Biochemist: A lone arginine sits among the aromatic rings and prolines of this site, on a WYL domain-containing protein from Chryseolinea. The target sequence, possibly just one domain, is: MPLPDYDAGVITKQLYDAAQSKRVCSIQLFKETGSRVVHPYGVCRTKQNKIVIVCWQEYGYSAKSTGPGYRNLMLVECSSVKVLPRPFFVRNDFDPADPLYAEWVFHI

The starting binder is a nanobody of 116 residues: QVQLVESGGGLVQPRGSLRLSCAASGFIDDFFVVSWYRQAPGKEREMVSTIIIRSGVTNYSDSVKGRFTISRDNAKNTVYLHMNSLKPEDTAVYYCNAENEEEDPWGQGTQVTVSS

Backbone model:
Amino acid sequence: MPLPDYDAGVITKQLYDAAQSKRVCSIQLFKETGSRVVHPYGVCRTKQNKIVIVCWQEYGYSAKSTGPGYRNLMLVECSSVKVLPRPFFVRNDFDPADPLYAEWVFHI
Amino acid sequence: QVQLVESGGGLVQPRGSLRLSCAASGFIDDFFVVSWYRQAPGKEREMVSTIIIRSGVTNYSDSVKGRFTISRDNAKNTVYLHMNSLKPEDTAVYYCNAENEEEDPWGQGTQVTVSS
Repeated sequence: MPLPDYDAGVITKQLYDAAQSKRVCSIQLFKETGSRVVHPYGVCRTKQNKIVIVCWQEYGYSAKSTGPGYRNLMLVECSSVKVLPRPFFVRNDFDPADPLYAEWVFHI
Repeated sequence: QVQLVESGGGLVQPRGSLRLSCAASGFIDDFFVVSWYRQAPGKEREMVSTIIIRSGVTNYSDSVKGRFTISRDNAKNTVYLHMNSLKPEDTAVYYCNAENEEEDPWGQGTQVTVSS
């Protein structure tokens, strides 16, 4: 049996589906010892030419033990996404027109 | 496993108020998020409000924003839904749900009926 493929396209598709249906996700990054539970907002190329998952993190891994908030997670560092059945409410303070975001693959 | 028990439902007149309680058999602090859902007859269950236990951050659906408040009482191991300015459209069975990495128990629900 072939090994599972880590595929940025598969992960992007999972995040797209979750954002469209407003479902919470558990995201695992390769270098982290725990997952992050987030509201997926989109996938975007930044002006520094990095591809990031734009999300609002409820809880989970944080090196600084910071509270909930927006995160830009490197897509290339993402090892898996698990779409959870719990919905989320879209925040009023999300600004997809922020100049940080050079080009969206998709956004909520 | 941890059991959740809702209470505080009942019959109330329009523009009335009601407080629902969600009591946990274990420690509510073992959970990351507690949510209230409701289901009216013939409709899909919908999420009404959430609270992130550690931070206290809350969120509400548009249909209840400004009228309902979710809160917790650390001393009583309980999460509340304070419902004000009630409307007939709020008539439903209300359920609480709690979530951590291991389990996501549900209560059996409490009926809220707002007379028309």

How do they meet?

Structural biologist: All the structures and binding effects we discuss are computed, and none is measured. Numbering runs sequentially along each chain, without an antibody scheme. In the model, binder E99 in CDR3 forms a salt bridge with that arginine, target R86, and a hydrogen bond to target Y59. CDR1 rests against the same pair, CDR2 covers target W56, E58 and P68, and the framework lies over target P87 and F89.

Biochemist: What does S55→F + V57→K do in CDR2?

Structural biologist: It comes out behind the start in the prediction. Binder S55 originally touches target P68, and V57 rests on target W56. With a bulky ring and a charge in their places, the binder has no reliable placement. Either mutation could disturb that close fit.

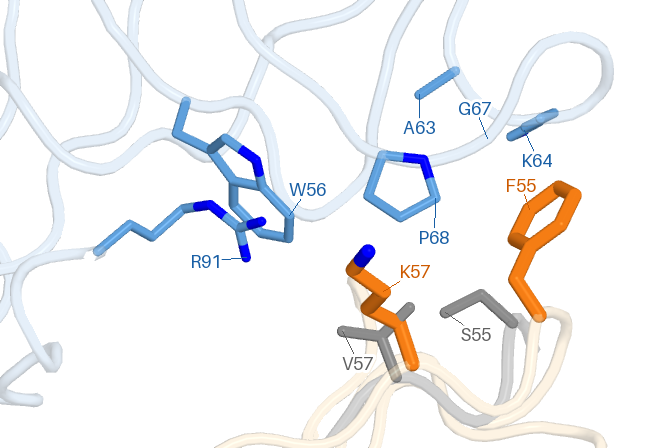
S55→F + V57→K near target W56 and P68, with old side chains gray, new ones orange and target residues blue. The close-ups each come from a single predicted structure, whose polar contacts are dashed; only those that persist from model to model count as bonds in the text.

Biochemist: And F31→G + F32→W in CDR1?

Structural biologist: The calculation disfavors it. Binder F31 has no stable contact, while F32 lies against target Y59, and the new pose is uncertain. Glycine may loosen the loop, or tryptophan may be too large beside the tyrosine.

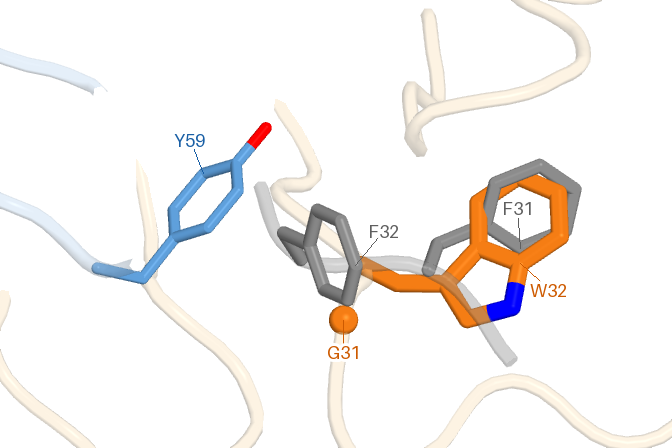
F31→G + F32→W with target Y59.

Biochemist: What about E101→Q in CDR3?

Structural biologist: It scores level with the start, which remains the working design. The glutamate has no consistent partner, and glutamine only grazes target Y59, so this charge seems to matter little in the starting pose.

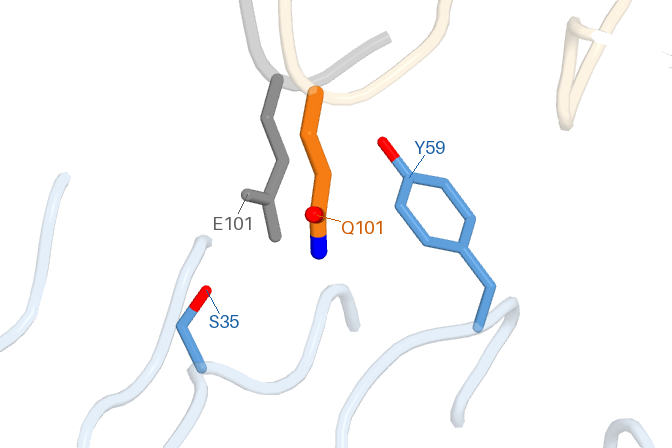
E101→Q with target S35 and Y59.

Biochemist: How does the binder take S35→H?

Structural biologist: It falls far behind in the prediction. This CDR1 serine just brushes target R86, and with histidine no dependable pose emerges. I suspect there is too little room for a ring beside the arginine.

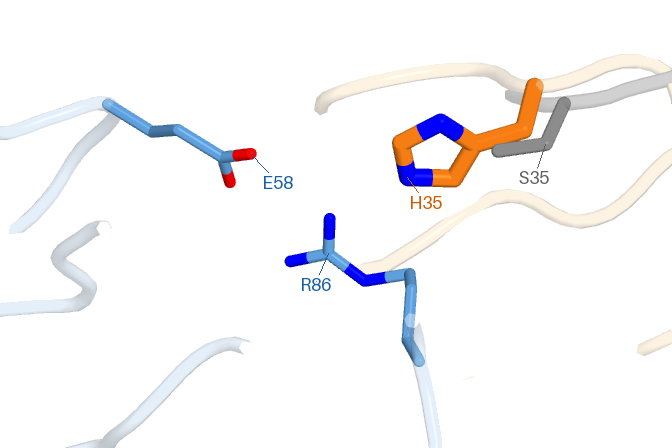
Binder S35→H with target E58 and R86.

Biochemist: What happens with F32→V alone?

Structural biologist: That design scores below the start. Valine still touches target Y59, but binder E99 loses its hydrogen bond to that tyrosine. A short, branched side chain may support the ring less well than phenylalanine does.

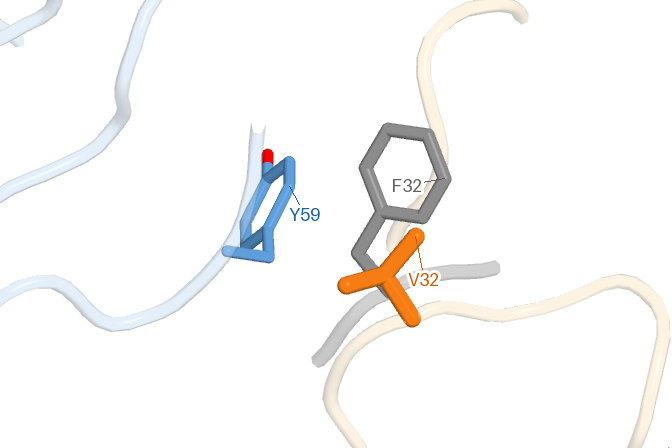
F32→V beside target Y59.

Biochemist: And V33→L + E99→W?

Structural biologist: It is strongly disfavored by the calculation. Binder V33 in CDR1 packs against target Y59 and R86, the same residues E99 holds through polar bonds. The variant cannot be placed with confidence. Tryptophan cannot make the salt bridge, a plausible cost, though leucine could also crowd the spot.

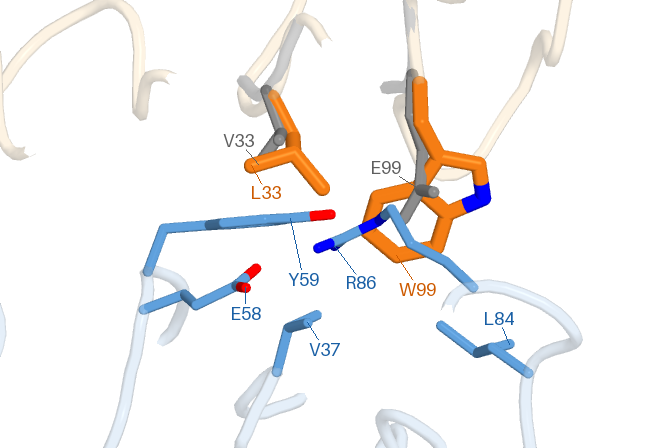
V33→L + E99→W laid onto the earlier design's pose, with target E58, Y59 and R86.

Biochemist: What does I52→P do?

Structural biologist: It is predicted to impair binding severely. This CDR2 isoleucine spans target W56, E58 and P68, and proline leaves the pose unresolved. Proline has less reach, restricts the backbone and lacks an amide hydrogen, so both packing and loop shape may suffer.

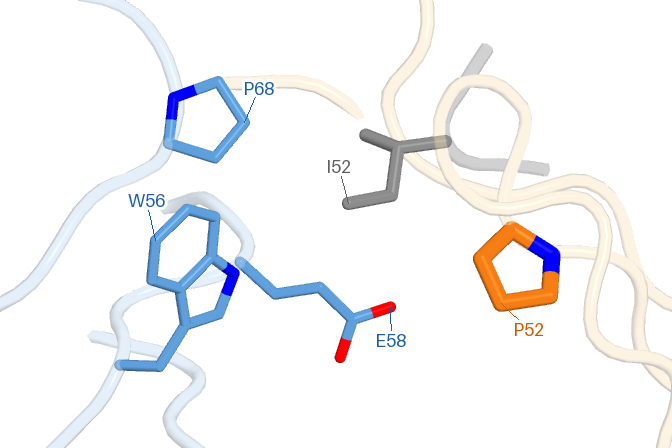
I52→P among target W56, E58 and P68.

Biochemist: How about V33→Q + S55→M + N59→W?

Structural biologist: It scores far below the start. Binder V33 originally meets target Y59 and R86, S55 meets target P68, and N59 in CDR2 meets target F89. All the replacements are larger, and no convincing complex results. Crowding is a reasonable guess, but I cannot assign it to one mutation.

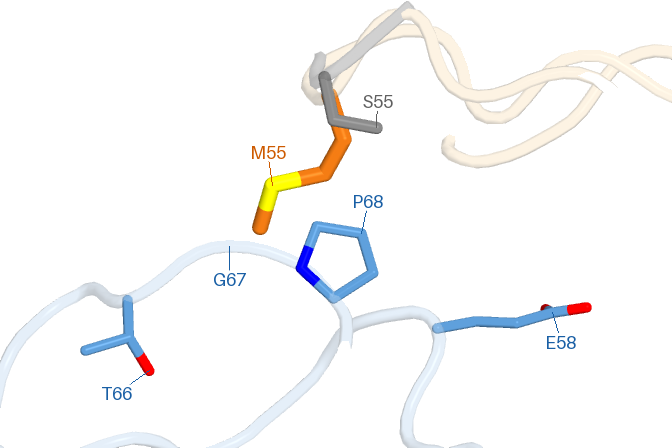
S55→M laid onto the earlier design's pose, with target E58, T66, G67 and P68.

Biochemist: And R54→G in CDR2?

Structural biologist: It comes out ahead in the prediction and becomes the working design. Neither residue holds a contact with the target, but the interface shifts. Binder F31 now packs against target Y59 and makes a backbone hydrogen bond with it, while framework M47 reaches target F88. Binder F32 leaves target Y59, E99 loses its hydrogen bond there, and V57 leaves target W56. Glycine may let the loop relax, or removing the charge may help; the contacts don't settle it.

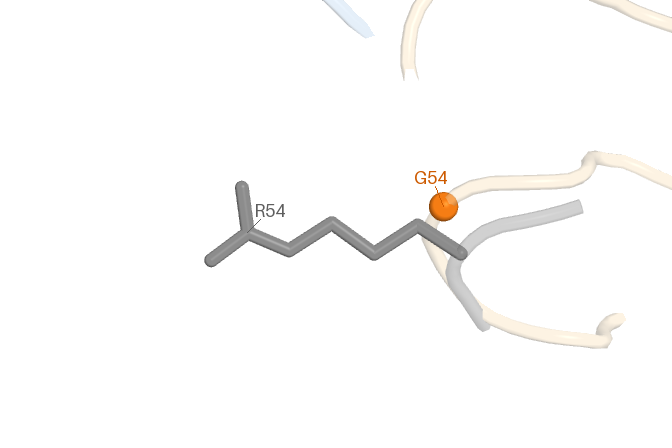
R54→G, with no target residue near enough to draw.

Biochemist: On that background, what about F31→Y + T50→S + E101→F?

Structural biologist: The calculation puts it far behind. In the working design, F31 engages target Y59, and T50 in CDR2 skims target F89. Binder E101 here hydrogen-bonds to target S26 and S35, touches target V37 and makes a backbone hydrogen bond with target K82. The variant's placement is uncertain. Phenylalanine cannot reproduce glutamate's side-chain hydrogen bonds, although the other mutations may contribute.

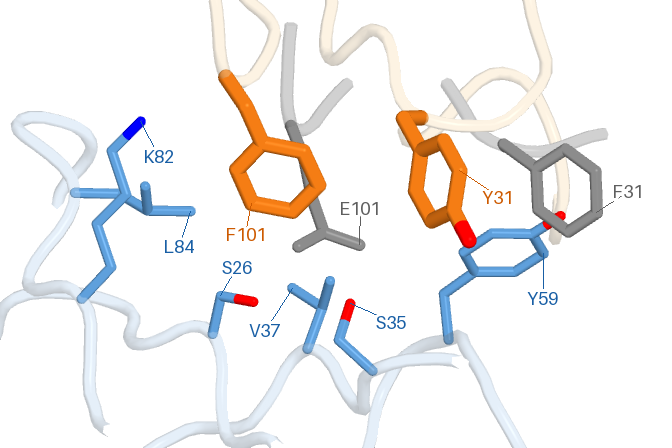
F31→Y + E101→F with target S26, S35, V37, Y59 and K82.

Biochemist: And V57→M + E99→L + E101→Y?

Structural biologist: That scores far below the working design, where V57 touches target P68, E99 pairs with target R86, and E101 has those polar contacts. No trustworthy pose remains. Replacing both carboxylates with largely nonpolar groups probably costs their polar partnerships, but the effects aren't separated from methionine's.

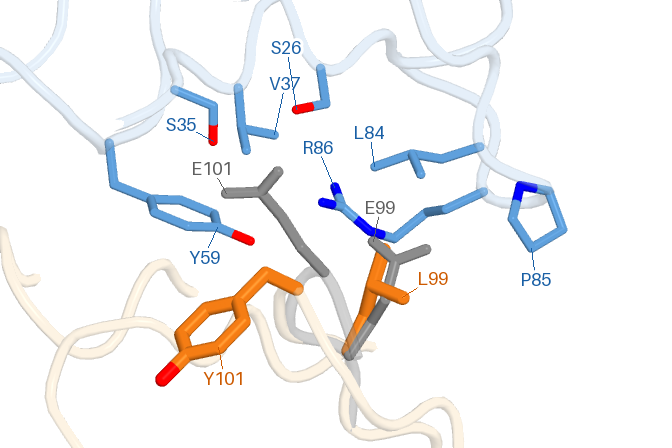
E99→L + E101→Y laid onto the earlier design's pose, with target S26, S35, Y59 and R86.

Biochemist: What comes of F32→K + T58→S + E103→I?

Structural biologist: It is favored by the calculation, and all three mutations carry forward. Binder K32 lies against target Y59, which F32 no longer does in the preceding design. Binder S58 in CDR2 and I103 in CDR3, like their predecessors, have no lasting contacts. Binder V57 returns to target W56, E99 regains its hydrogen bond to target Y59, and E101 packs on that ring. Binder F31 lets go of it, and M47 leaves target F88. Lysine's long methylene chain can suit an aromatic face, but no single mutation can take the credit.

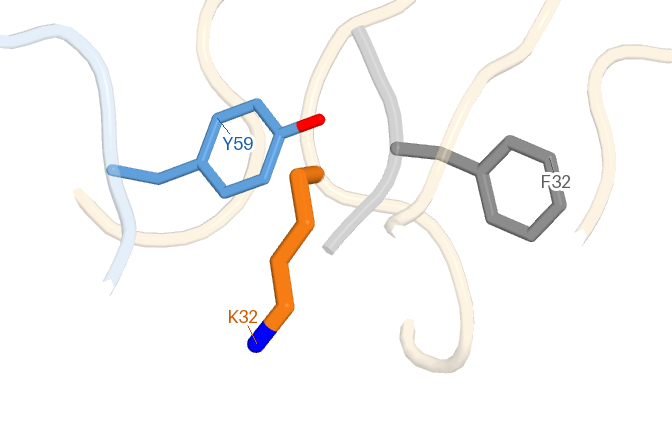
F32→K beside target Y59.

Biochemist: How does D29→K + D104→S fare?

Structural biologist: It is predicted to improve binding and becomes the working design. Neither position, in CDR1 and CDR3 respectively, steadily touches the target before or after. Binder T50 settles onto target F89, while E99 loses packing against target R86 but keeps the salt bridge. The binder becomes more positive, which might alter loop shape or longer-range electrostatics, but direct contacts don't explain the gain.

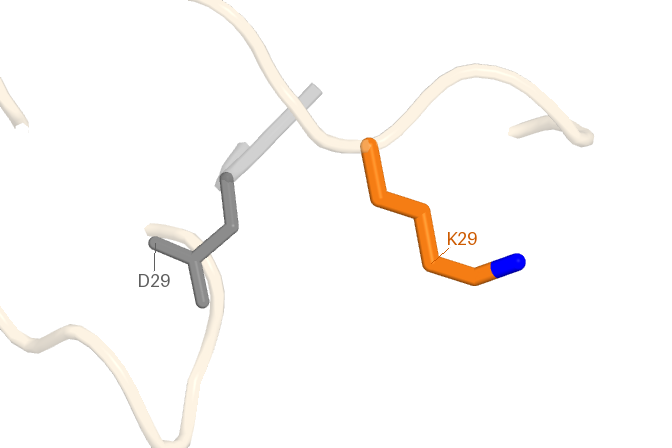
D29→K with the old binder laid onto the new pose and no target residue near enough to draw.

Biochemist: What about K32→R + E101→D?

Structural biologist: It lands far behind in the prediction. Binder K32 and E101 both rest on target Y59, and the variant has no well-defined pose. Both charges are preserved, so shape is the likelier issue: arginine has a broader tip, and aspartate a shorter reach.

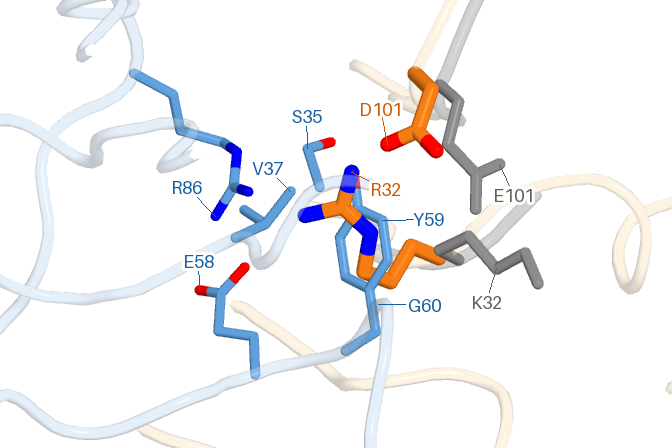
K32→R + E101→D laid onto the earlier design's pose, with target E58, Y59 and R86.

Biochemist: And V57→H + N97→S + E99→V?

Structural biologist: The calculation heavily disfavors it. In the working design, V57 covers target W56 and N97 in CDR3 grazes target R86. Binder E99 bonds to target Y59 and R86, despite lying near the like charge of target E58. The variant cannot be reliably positioned. Valine would remove that repulsion along with both bonds, probably a poor trade, though the other mutations may share the blame.

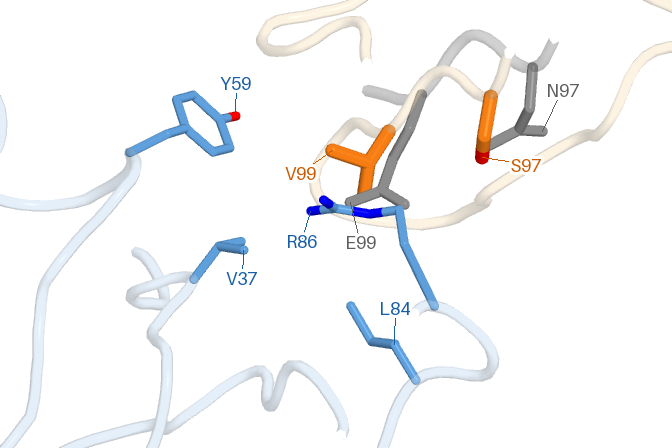
N97→S + E99→V with target V37, Y59, L84 and R86.

Biochemist: What does K32→D do?

Structural biologist: It scores below the working design. Aspartate still touches target Y59, and binder E99 regains packing on target R86, but T50 slips off target F89 and E101 off target Y59. Like valine earlier, aspartate may be too short, and its negative charge may also fit poorly here.

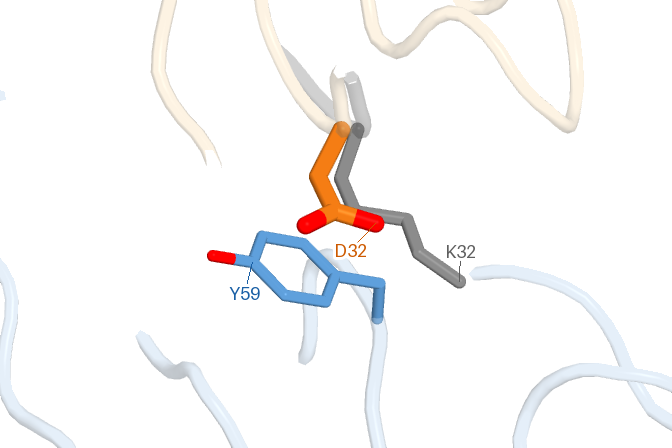
K32→D beside target Y59.

Biochemist: Which design is best overall?

Structural biologist: The one carrying D29→K + F32→K + R54→G + T58→S + E103→I + D104→S. It comes out far ahead of the start in the prediction, with a confidently modelled interface. Its sequence is: QVQLVESGGGLVQPRGSLRLSCAASGFIKDFKVVSWYRQAPGKEREMVSTIIIGSGVSNYSDSVKGRFTISRDNAKNTVYLHMNSLKPEDTAVYYCNAENEEISPWGQGTQVTVSS

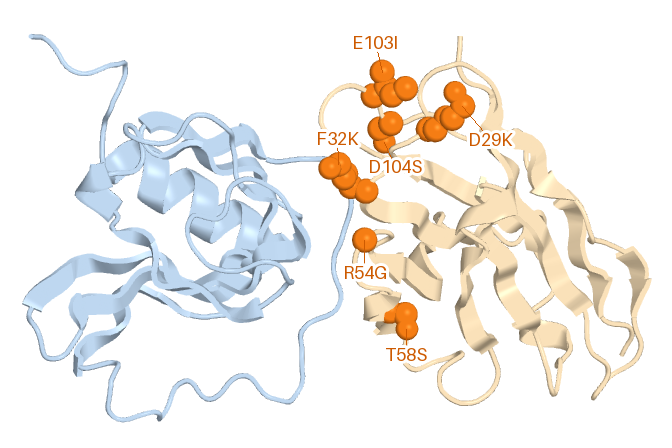
The whole final complex, with the target pale blue, the binder pale orange and side chains that differ from the start as orange spheres.

Biochemist: So what does this target want from a binder?

Structural biologist: The predictions favor a glutamate at binder position 99 linking target R86 and Y59, with a compact V33 alongside, although E99 is only ever replaced together with other residues. Around target Y59 they favor the long, flexible K32 and E101. Hydrophobic I52 and V57 and a small S55 cover the patch around target W56 and P68. Binder Y37, M47, T50, N59 and S61 supply uncharged packing over target P87 and F89.

They disfavor proline at binder position 52, histidine at 35, and valine or aspartate at 32, as well as combinations that enlarge the CDR2 contact residues or remove the E99 carboxylate. The favored designs keep that core and change positions that have no steady target contact beforehand.